Q: What surface of the ribosome-associated translation inhibitor RaiA, from Pseudomonadota, does this nanobody cover?

Target: MQRPIQITFKDIPHSDAVETHIREKAAKLETFYPNIIGCHVTVELPHKHHHQGKQHNVRIDIKVPGSEIVVNRDKHEDIYVALRDAFDAAKRQVEEYGRKQRGDEASREKPATGGREPTED

Starting nanobody: QWQLVESGGGLVQAGGSLRLSCTASGFSISGMLLGWYRQTAGNEREWVAFIEDSGGTFYADSVKGRFTISRDNAKNTVYLQMNSLKPEDTAVYYCAAVRLSGNIEEHWGQGTPVTVSS

The two are predicted to dock like this:
Amino acid sequence: MQRPIQITFKDIPHSDAVETHIREKAAKLETFYPNIIGCHVTVELPHKHHHQGKQHNVRIDIKVPGSEIVVNRDKHEDIYVALRDAFDAAKRQVEEYGRKQRGDEASREKPATGGREPTED
Amino acid sequence: QWQLVESGGGLVQAGGSLRLSCTASGFSISGMLLGWYRQTAGNEREWVAFIEDSGGTFYADSVKGRFTISRDNAKNTVYLQMNSLKPEDTAVYYCAAVRLSGNIEEHWGQGTPVTVSS
């Protein structure tokens, strides 16, 4: 939320539409965890399988207080699929980070317990 | 030959509504990212909304809550429902279809003018 997202295209043509799409997916990610310090998305086209066509790699580096979350998805024939899968994984990991930081499973999972607190977060 | 054709633009009073349509021919929108952009004279084209093939939607802050993007892959068409229109929404509206595989493929419509009078 505080820092602009950084986006890097490696060995792939820049597209304003793709860039805008990435920025909006990152903005949605921040709605789940507003304490994200920074987010860097790298999109590249490694030619490891050039006989099989082009495959994209998407990496998302998310800086949070006290830690860093890294998501990497590769071997996608479609950059949109790679982006979708990477951001879906990032959302799950950010949500998991948020649960660990509270130190509990008391999120309305079972009984809507009262915040006990300070020692279990 | 491929093309994207917008329709539904026109003159409307502030507070009114319009529904834009954009139909593709010569290619399928299935699997593509679809969007709407708008442009006023002398300015760069401004992003308005995107819709993913999965149905996920994204909106610029200036239109959030007022505009709704939707798609009908069977009719090869993307829509923009514009409600609570303001004079600031006056622009030429363009639809776009983007395929995100290998090389990035972009298709743009010719634009449909929308004028919102106060």
């Amino acid at each position: 939320m505080q820092r602009p997202i950084q986006i890097t295209f490696k060995d792939i043509p820049h597209s304003d539409a793709v860039e805008t799409h990435i920025r909006e997916k990152a903005a949605k990610l921040e709605t789940f965890y507003p304490n994200i310090i920074g987010c860097h998305v790298t999109v590249e086209l490694p030619h490891k399988h050039h006989h099989q066509g082009k495959q994209h790699n998407v990496r998302i580096d998310i800086k949070v207080p006290g830690s860093e979350i890294v998501v990497n998805r590769d071997k996608h024939e479609d950059i949109y699929v790679a982006l979708r899968d990477a951001f879906d994984a990032a959302k799950r990991q950010v949500e998991e980070y948020g649960r660990k930081q509270r130190g509990d499973e008391a999120s309305r999972e079972k009984p809507a317990t009262g915040g006990r607190e300070p020692t279990e977060d | 030959q491929w093309q994207l054709v917008e329709s539904g633009g026109g003159l409307v009073q502030a507070g009114g509504s319009l529904r834009l349509s954009c139909t593709a021919s010569g290619f399928s929108i299935s699997g593509m990212l679809l969007g709407w952009y708008r442009q006023t004279a002398g300015n760069e084209r401004e992003w308005v909304a995107f819709i993913e093939d999965s149905g996920g939607t994204f909106y610029a802050d200036s239109v959030k809550g007022r505009f709704t993007i939707s798609r009908d892959n069977a009719k090869n068409t993307v829509y923009l429902q514009m409600n609570s229109l303001k004079p600031e929404d006056t622009a030429v509206y363009y639809c776009a279809a983007v395929r995100l595989s290998g090389n990035i493929e972009e298709h743009w419509g010719q634009g449909t003018p929308v004028t919102v009078s106060s």

A: It covers a mostly helical face, spanning RaiA's Ser15 to Lys28 and the neighboring Asp78 to Tyr80. Every structure and outcome here is computed, not measured. Numbering is sequential along each chain, and all mutations are in the nanobody.

Q: What does Phe58Leu do in CDR2?

A: It is computed to be favorable and becomes the best design so far. Phenylalanine lies against RaiA's Glu24, Lys25 and Lys28, while leucine touches only Lys25. A smaller hydrophobic group may fit better here, though the contacts alone do not explain the gain.

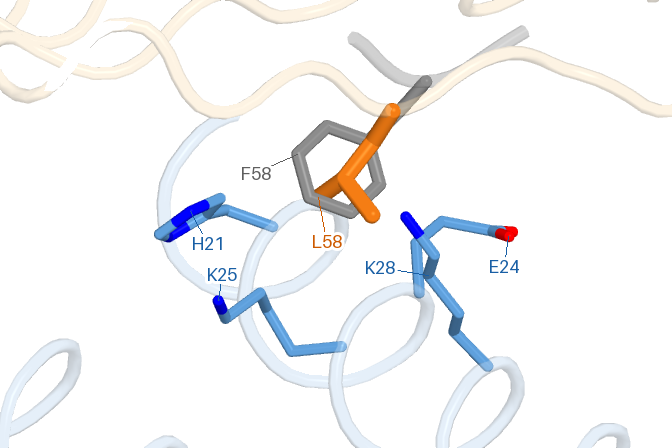
Phe58Leu, with the old side chain gray, the new one orange, and RaiA's His21, Glu24, Lys25 and Lys28 blue. Each close-up shows one of several predicted models, with close polar atoms joined by dashes; only those that persist from model to model count as bonds in the text.

Q: And Leu33Ile + Ser101Asp?

A: This mutant is far inferior by the score and cannot be placed reliably. Leu33 in CDR1 touches RaiA's His21 and Tyr80, and Ser101 in CDR3 hydrogen-bonds to the target's Glu77 backbone. Aspartate might be repelled there, but either mutation could be responsible.

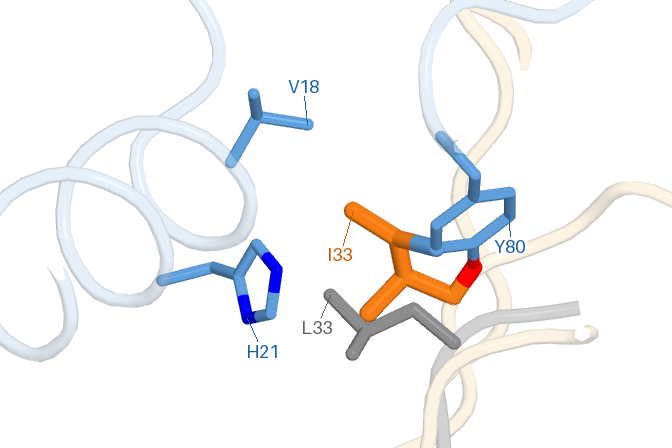
Leu33Ile beside RaiA's Val18, His21 and Tyr80.

Q: What about Glu106Asp in CDR3?

A: It is expected to reduce affinity sharply. Glutamate hydrogen-bonds to RaiA's Ser15, whereas the mutant's binding mode is uncertain. Aspartate keeps the charge but is shorter, which suggests that reach matters.

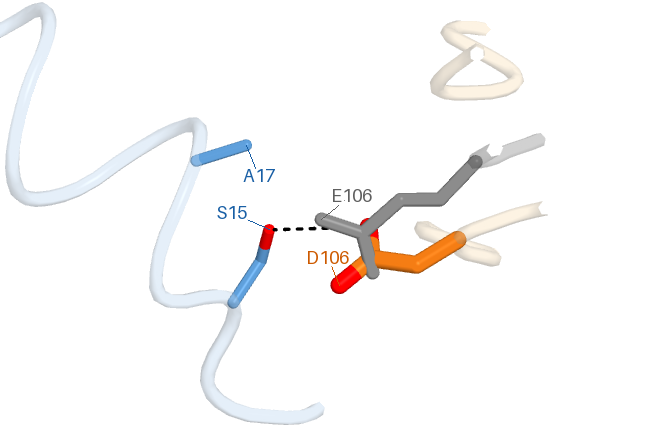
Glu106Asp near RaiA's Ser15 and Ala17.

Q: How does Glu52Ala fare in CDR2?

A: It is computed to be strongly unfavorable. Glu52 forms a hydrogen bond with RaiA's His21 and a salt bridge with its Lys25. A methyl group can supply neither, which may be why no dependable complex emerges.

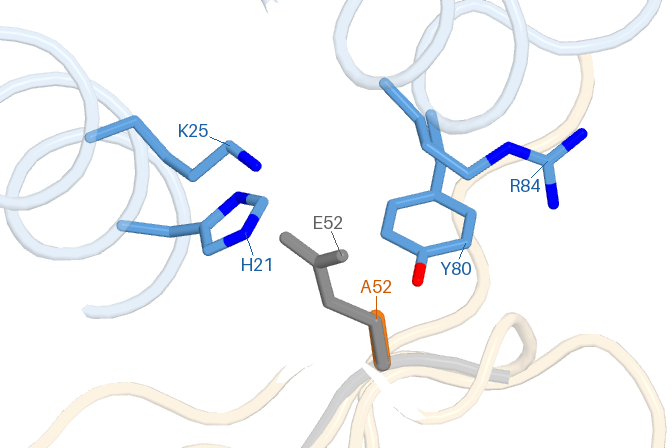
Glu52Ala overlaid on the earlier pose, with RaiA's His21, Lys25 and Tyr80.

Q: What happens with Glu106Gln?

A: The mutant is inferior by the score to the best design so far. Its placement is doubtful, so the bond to RaiA's Ser15 may or may not survive. Glutamine retains glutamate's length, implying that charge also contributes.

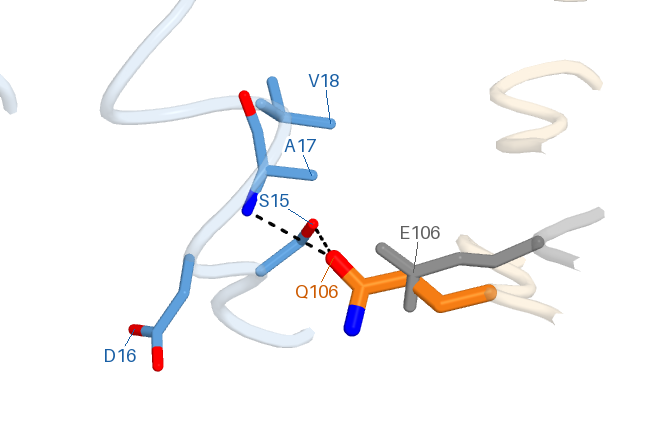
Glu106Gln alongside RaiA's Ser15 through Val18.

Q: And Phe50Tyr + Leu100Ser?

A: Together they are expected to reduce affinity. In CDR2, residue 50 trades RaiA's Ala17 and Thr20 for Tyr80, keeping His21. In CDR3, serine loses leucine's packing against the target's Val18 and Ile79, but keeps the backbone bond to Ile79 and hydrogen-bonds to Asp78. The nanobody shifts, and its Glu52 loses the bond to RaiA's His21. Neither mutation can be singled out.

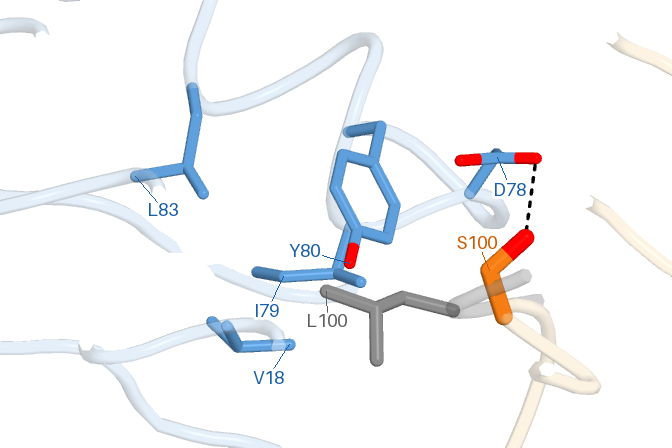
Leu100Ser among RaiA's Val18, Asp78, Ile79 and Tyr80.

Q: What does Asp53Pro do in CDR2?

A: It is expected to enhance affinity and joins Phe58Leu in the best design so far. Aspartate has no lasting target contact, while proline rests against RaiA's Tyr80, and the nanobody's Ser54 gains a hydrogen bond to that tyrosine. Proline's ring plausibly suits the aromatic surface and may steady the loop.

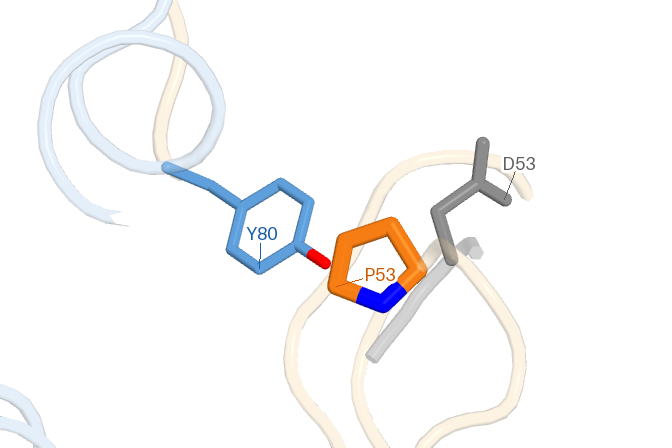
Asp53Pro next to RaiA's Tyr80.

Q: How about Glu106Leu?

A: By the score it is far inferior. Glutamate both touches and hydrogen-bonds to RaiA's Ser15. Leucine's side chain cannot make that bond, a likely reason the mutant has no trustworthy placement.

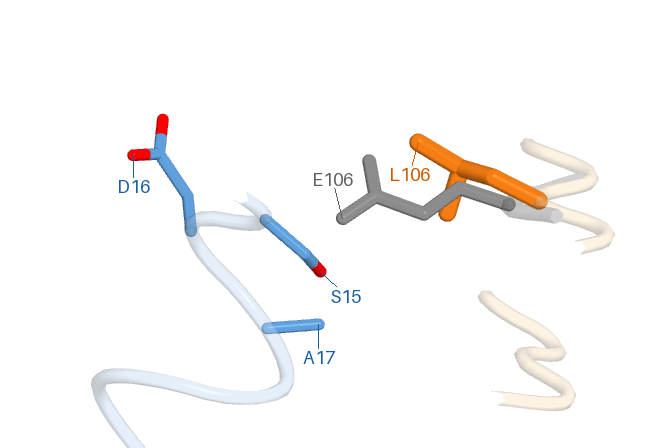
Glu106Leu superimposed on the earlier pose, with RaiA's Ser15, Asp16 and Ala17.

Q: What does Leu33Ile do alone?

A: It is computed to be unfavorable. Isoleucine keeps RaiA's His21 and adds Tyr80, but the nanobody's Ser54 loses its bond to that tyrosine, and its Phe50 and Ser101 lose the target's Ala17 and Asp78, respectively. Branching nearer the backbone may disturb the surrounding fit.

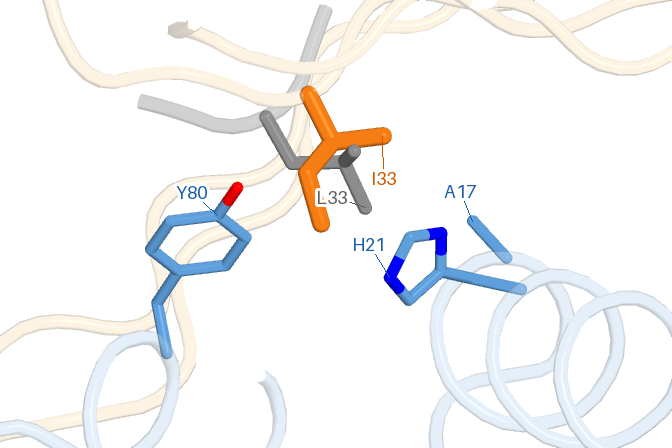
Leu33Ile with RaiA's Ala17, His21 and Tyr80.

Q: And Leu58Gln + Gly102Trp?

A: The pair is expected to reduce affinity greatly. Residue 58 leaves RaiA's Lys25 and Lys28 to hydrogen-bond with His21, which loses its bond to the nanobody's Glu52. In CDR3, glycine's backbone bonds to the target's His56 and Glu77 give way to tryptophan bonding with the His76 and Glu77 backbone and spreading over a patch including Ile12, Leu45 and Ile79. More contact need not mean a better design.

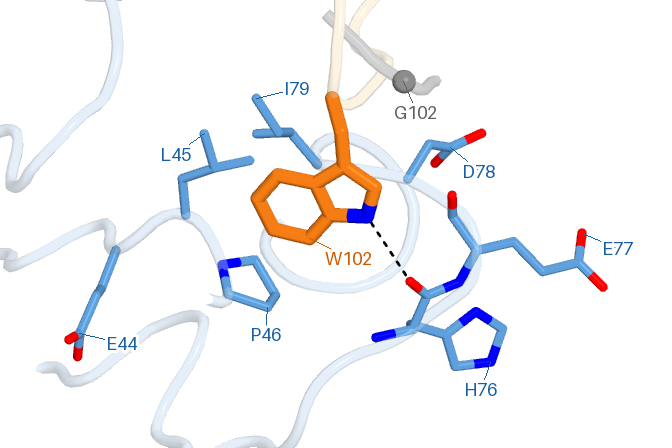
Gly102Trp near RaiA's Leu45, Pro46 and His76 through Ile79.

Q: What about Glu52Met?

A: It is computed to be highly unfavorable, with no clear binding mode. Methionine might mimic glutamate's packing against RaiA's Tyr80, but is unlikely to replace its polar links to His21 and Lys25.

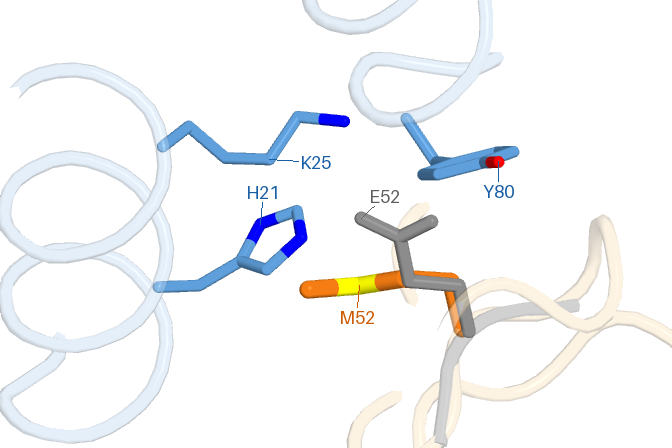
Glu52Met laid over the earlier pose, with RaiA's His21, Lys25 and Tyr80.

Q: And Glu52Leu?

A: This mutant is also far inferior by the score, and its contacts are uncertain. Alanine, methionine and leucine differ in shape yet fare alike, suggesting that RaiA's His21 and Lys25 call for the carboxylate.

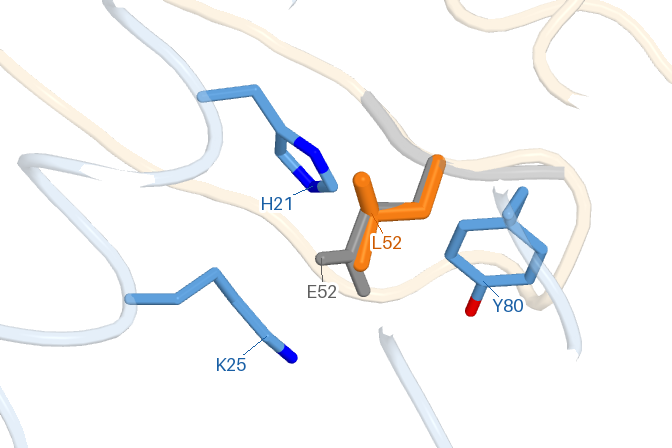
Glu52Leu mapped onto the earlier pose, with RaiA's His21, Lys25 and Tyr80.

Q: How does Phe50Thr + Glu106Ile compare?

A: It is expected to reduce affinity steeply and yields no reliable structure. The mutations remove both the ring covering RaiA's Ala17, Thr20 and His21 and the carboxylate bonded to its Ser15, so their effects cannot be separated.

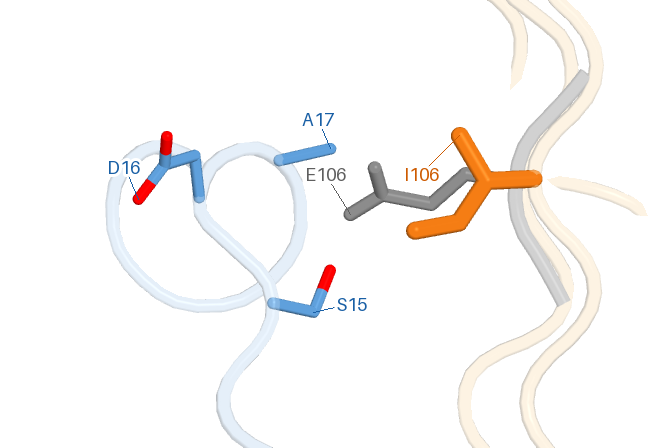
Glu106Ile overlaid on the earlier pose, with RaiA's Ser15, Asp16 and Ala17.

Q: What does Val98Met do in CDR3?

A: It is computed to be very unfavorable. Valine only grazes RaiA's Ala17 and Val18, and the mutant's position is unresolved. Such light contact explains little, though there may be no room for a longer side chain.

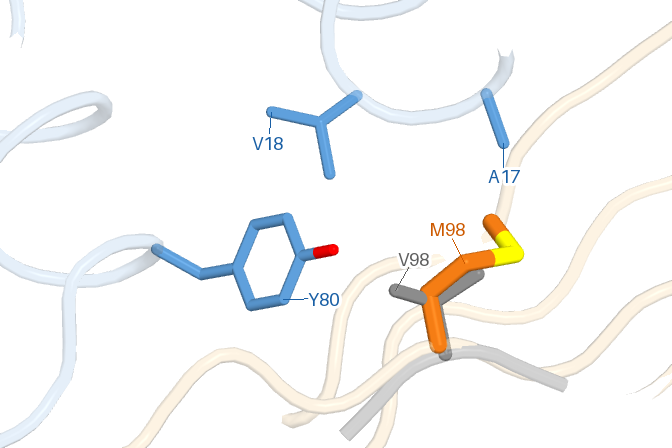
Val98Met beside RaiA's Ala17, Val18 and Tyr80.

Q: And Leu58Gln by itself?

A: It is far inferior by the score even without Gly102Trp, and no convincing complex is predicted. Leucine probably rests on the hydrocarbon stems of RaiA's Lys25 and Lys28, a surface less suited to a polar amide.

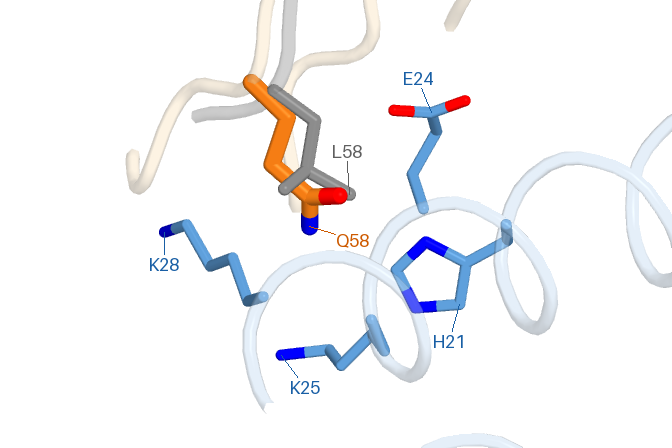
Leu58Gln with RaiA's His21, Glu24, Lys25 and Lys28.

Q: What happens with Leu100Pro?

A: It is expected to reduce affinity substantially. Proline retains the backbone bond to RaiA's Ile79 and contact with Tyr80, but packs against Asp78 instead of Ile79. The nanobody's Glu52 stops touching that tyrosine, and its Ser54 stops bonding to it. Proline may be too short and rigid for this patch.

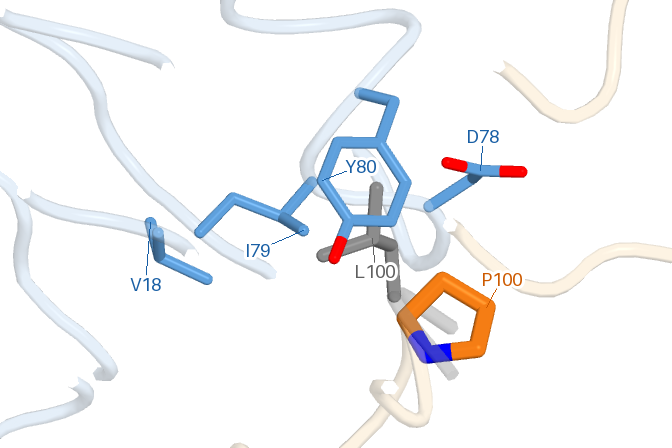
Leu100Pro among RaiA's Val18, Asp78, Ile79 and Tyr80.

Q: How about Phe50Ile + Pro53Leu?

A: The combination is computed to be strongly unfavorable, and its arrangement on the target is unclear. It replaces the aromatic ring against RaiA's Ala17, Thr20 and His21 and the proline against its Tyr80. Either loss could matter.

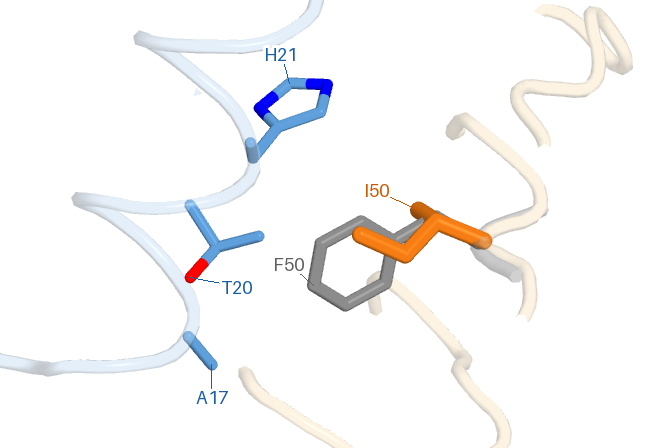
Phe50Ile superimposed on the earlier pose, with RaiA's Ala17, Thr20 and His21.

Q: And Leu100Met + Ser101Arg?

A: This mutant is superior by the score and becomes the best design so far. Methionine preserves leucine's contacts with RaiA's Ile79 and Tyr80 and also reaches Val18. Arginine keeps serine's contact with the target's Asp78 and adds packing and a salt bridge with Glu77. Both changes look complementary, but the gain can be assigned only to the pair.

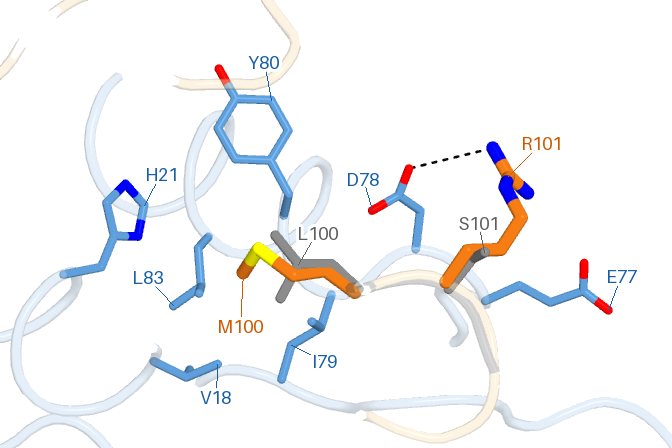
Leu100Met + Ser101Arg with RaiA's Val18 and Glu77 through Tyr80.

Q: What does Met100Lys do?

A: It is expected to reduce affinity severely, and the mutant has no well-defined placement. Methionine lies among RaiA's Val18, Ile79 and Tyr80, where burying lysine's charge would presumably be costly.

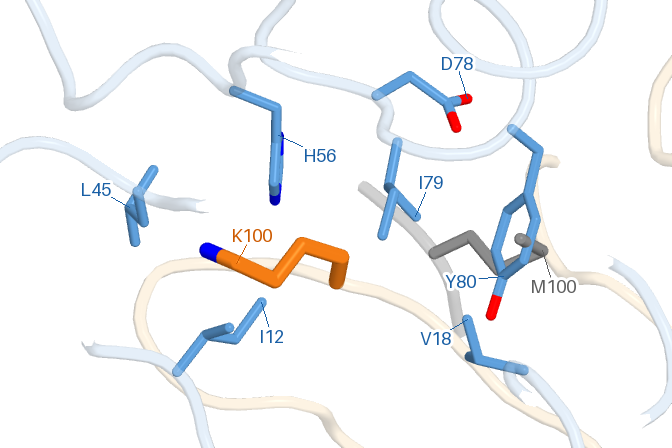
Met100Lys near RaiA's Val18, Asp78, Ile79 and Tyr80.

Q: Which design is best overall?

A: The nanobody carrying Asp53Pro + Phe58Leu + Leu100Met + Ser101Arg. It is far superior to the start by the score, and its interface is predicted with moderate confidence.

Its sequence: QWQLVESGGGLVQAGGSLRLSCTASGFSISGMLLGWYRQTAGNEREWVAFIEPSGGTLYADSVKGRFTISRDNAKNTVYLQMNSLKPEDTAVYYCAAVRMRGNIEEHWGQGTPVTVSS

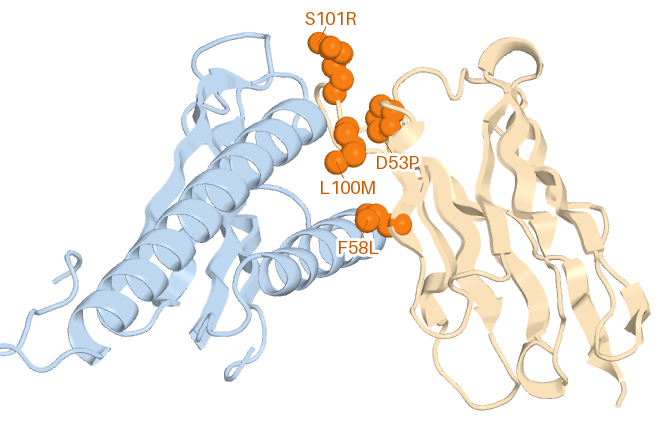
The whole complex, with RaiA pale blue, the nanobody pale orange, and side chains that differ from the start as orange spheres.

Q: What does RaiA want from a binder?

A: The predictions favor glutamates at nanobody positions 52 and 106, the first facing RaiA's His21 and Lys25, the second its Ser15. They also favor fitted hydrophobic groups: Leu58 on the target's lysines, Pro53 on its Tyr80, and Leu33 on its His21. Flexible, nonpolar Met100 over RaiA's Val18 and Ile79 is favored jointly with positive Arg101 beside its Glu77. Keeping the nanobody's Phe50 and Gly102 seems prudent, though that rests on double mutants.

The predictions argue against nonpolar residues at 52, shortening or neutralizing 106, isoleucine at 33, glutamine at 58, methionine at 98, and proline or lysine at 100.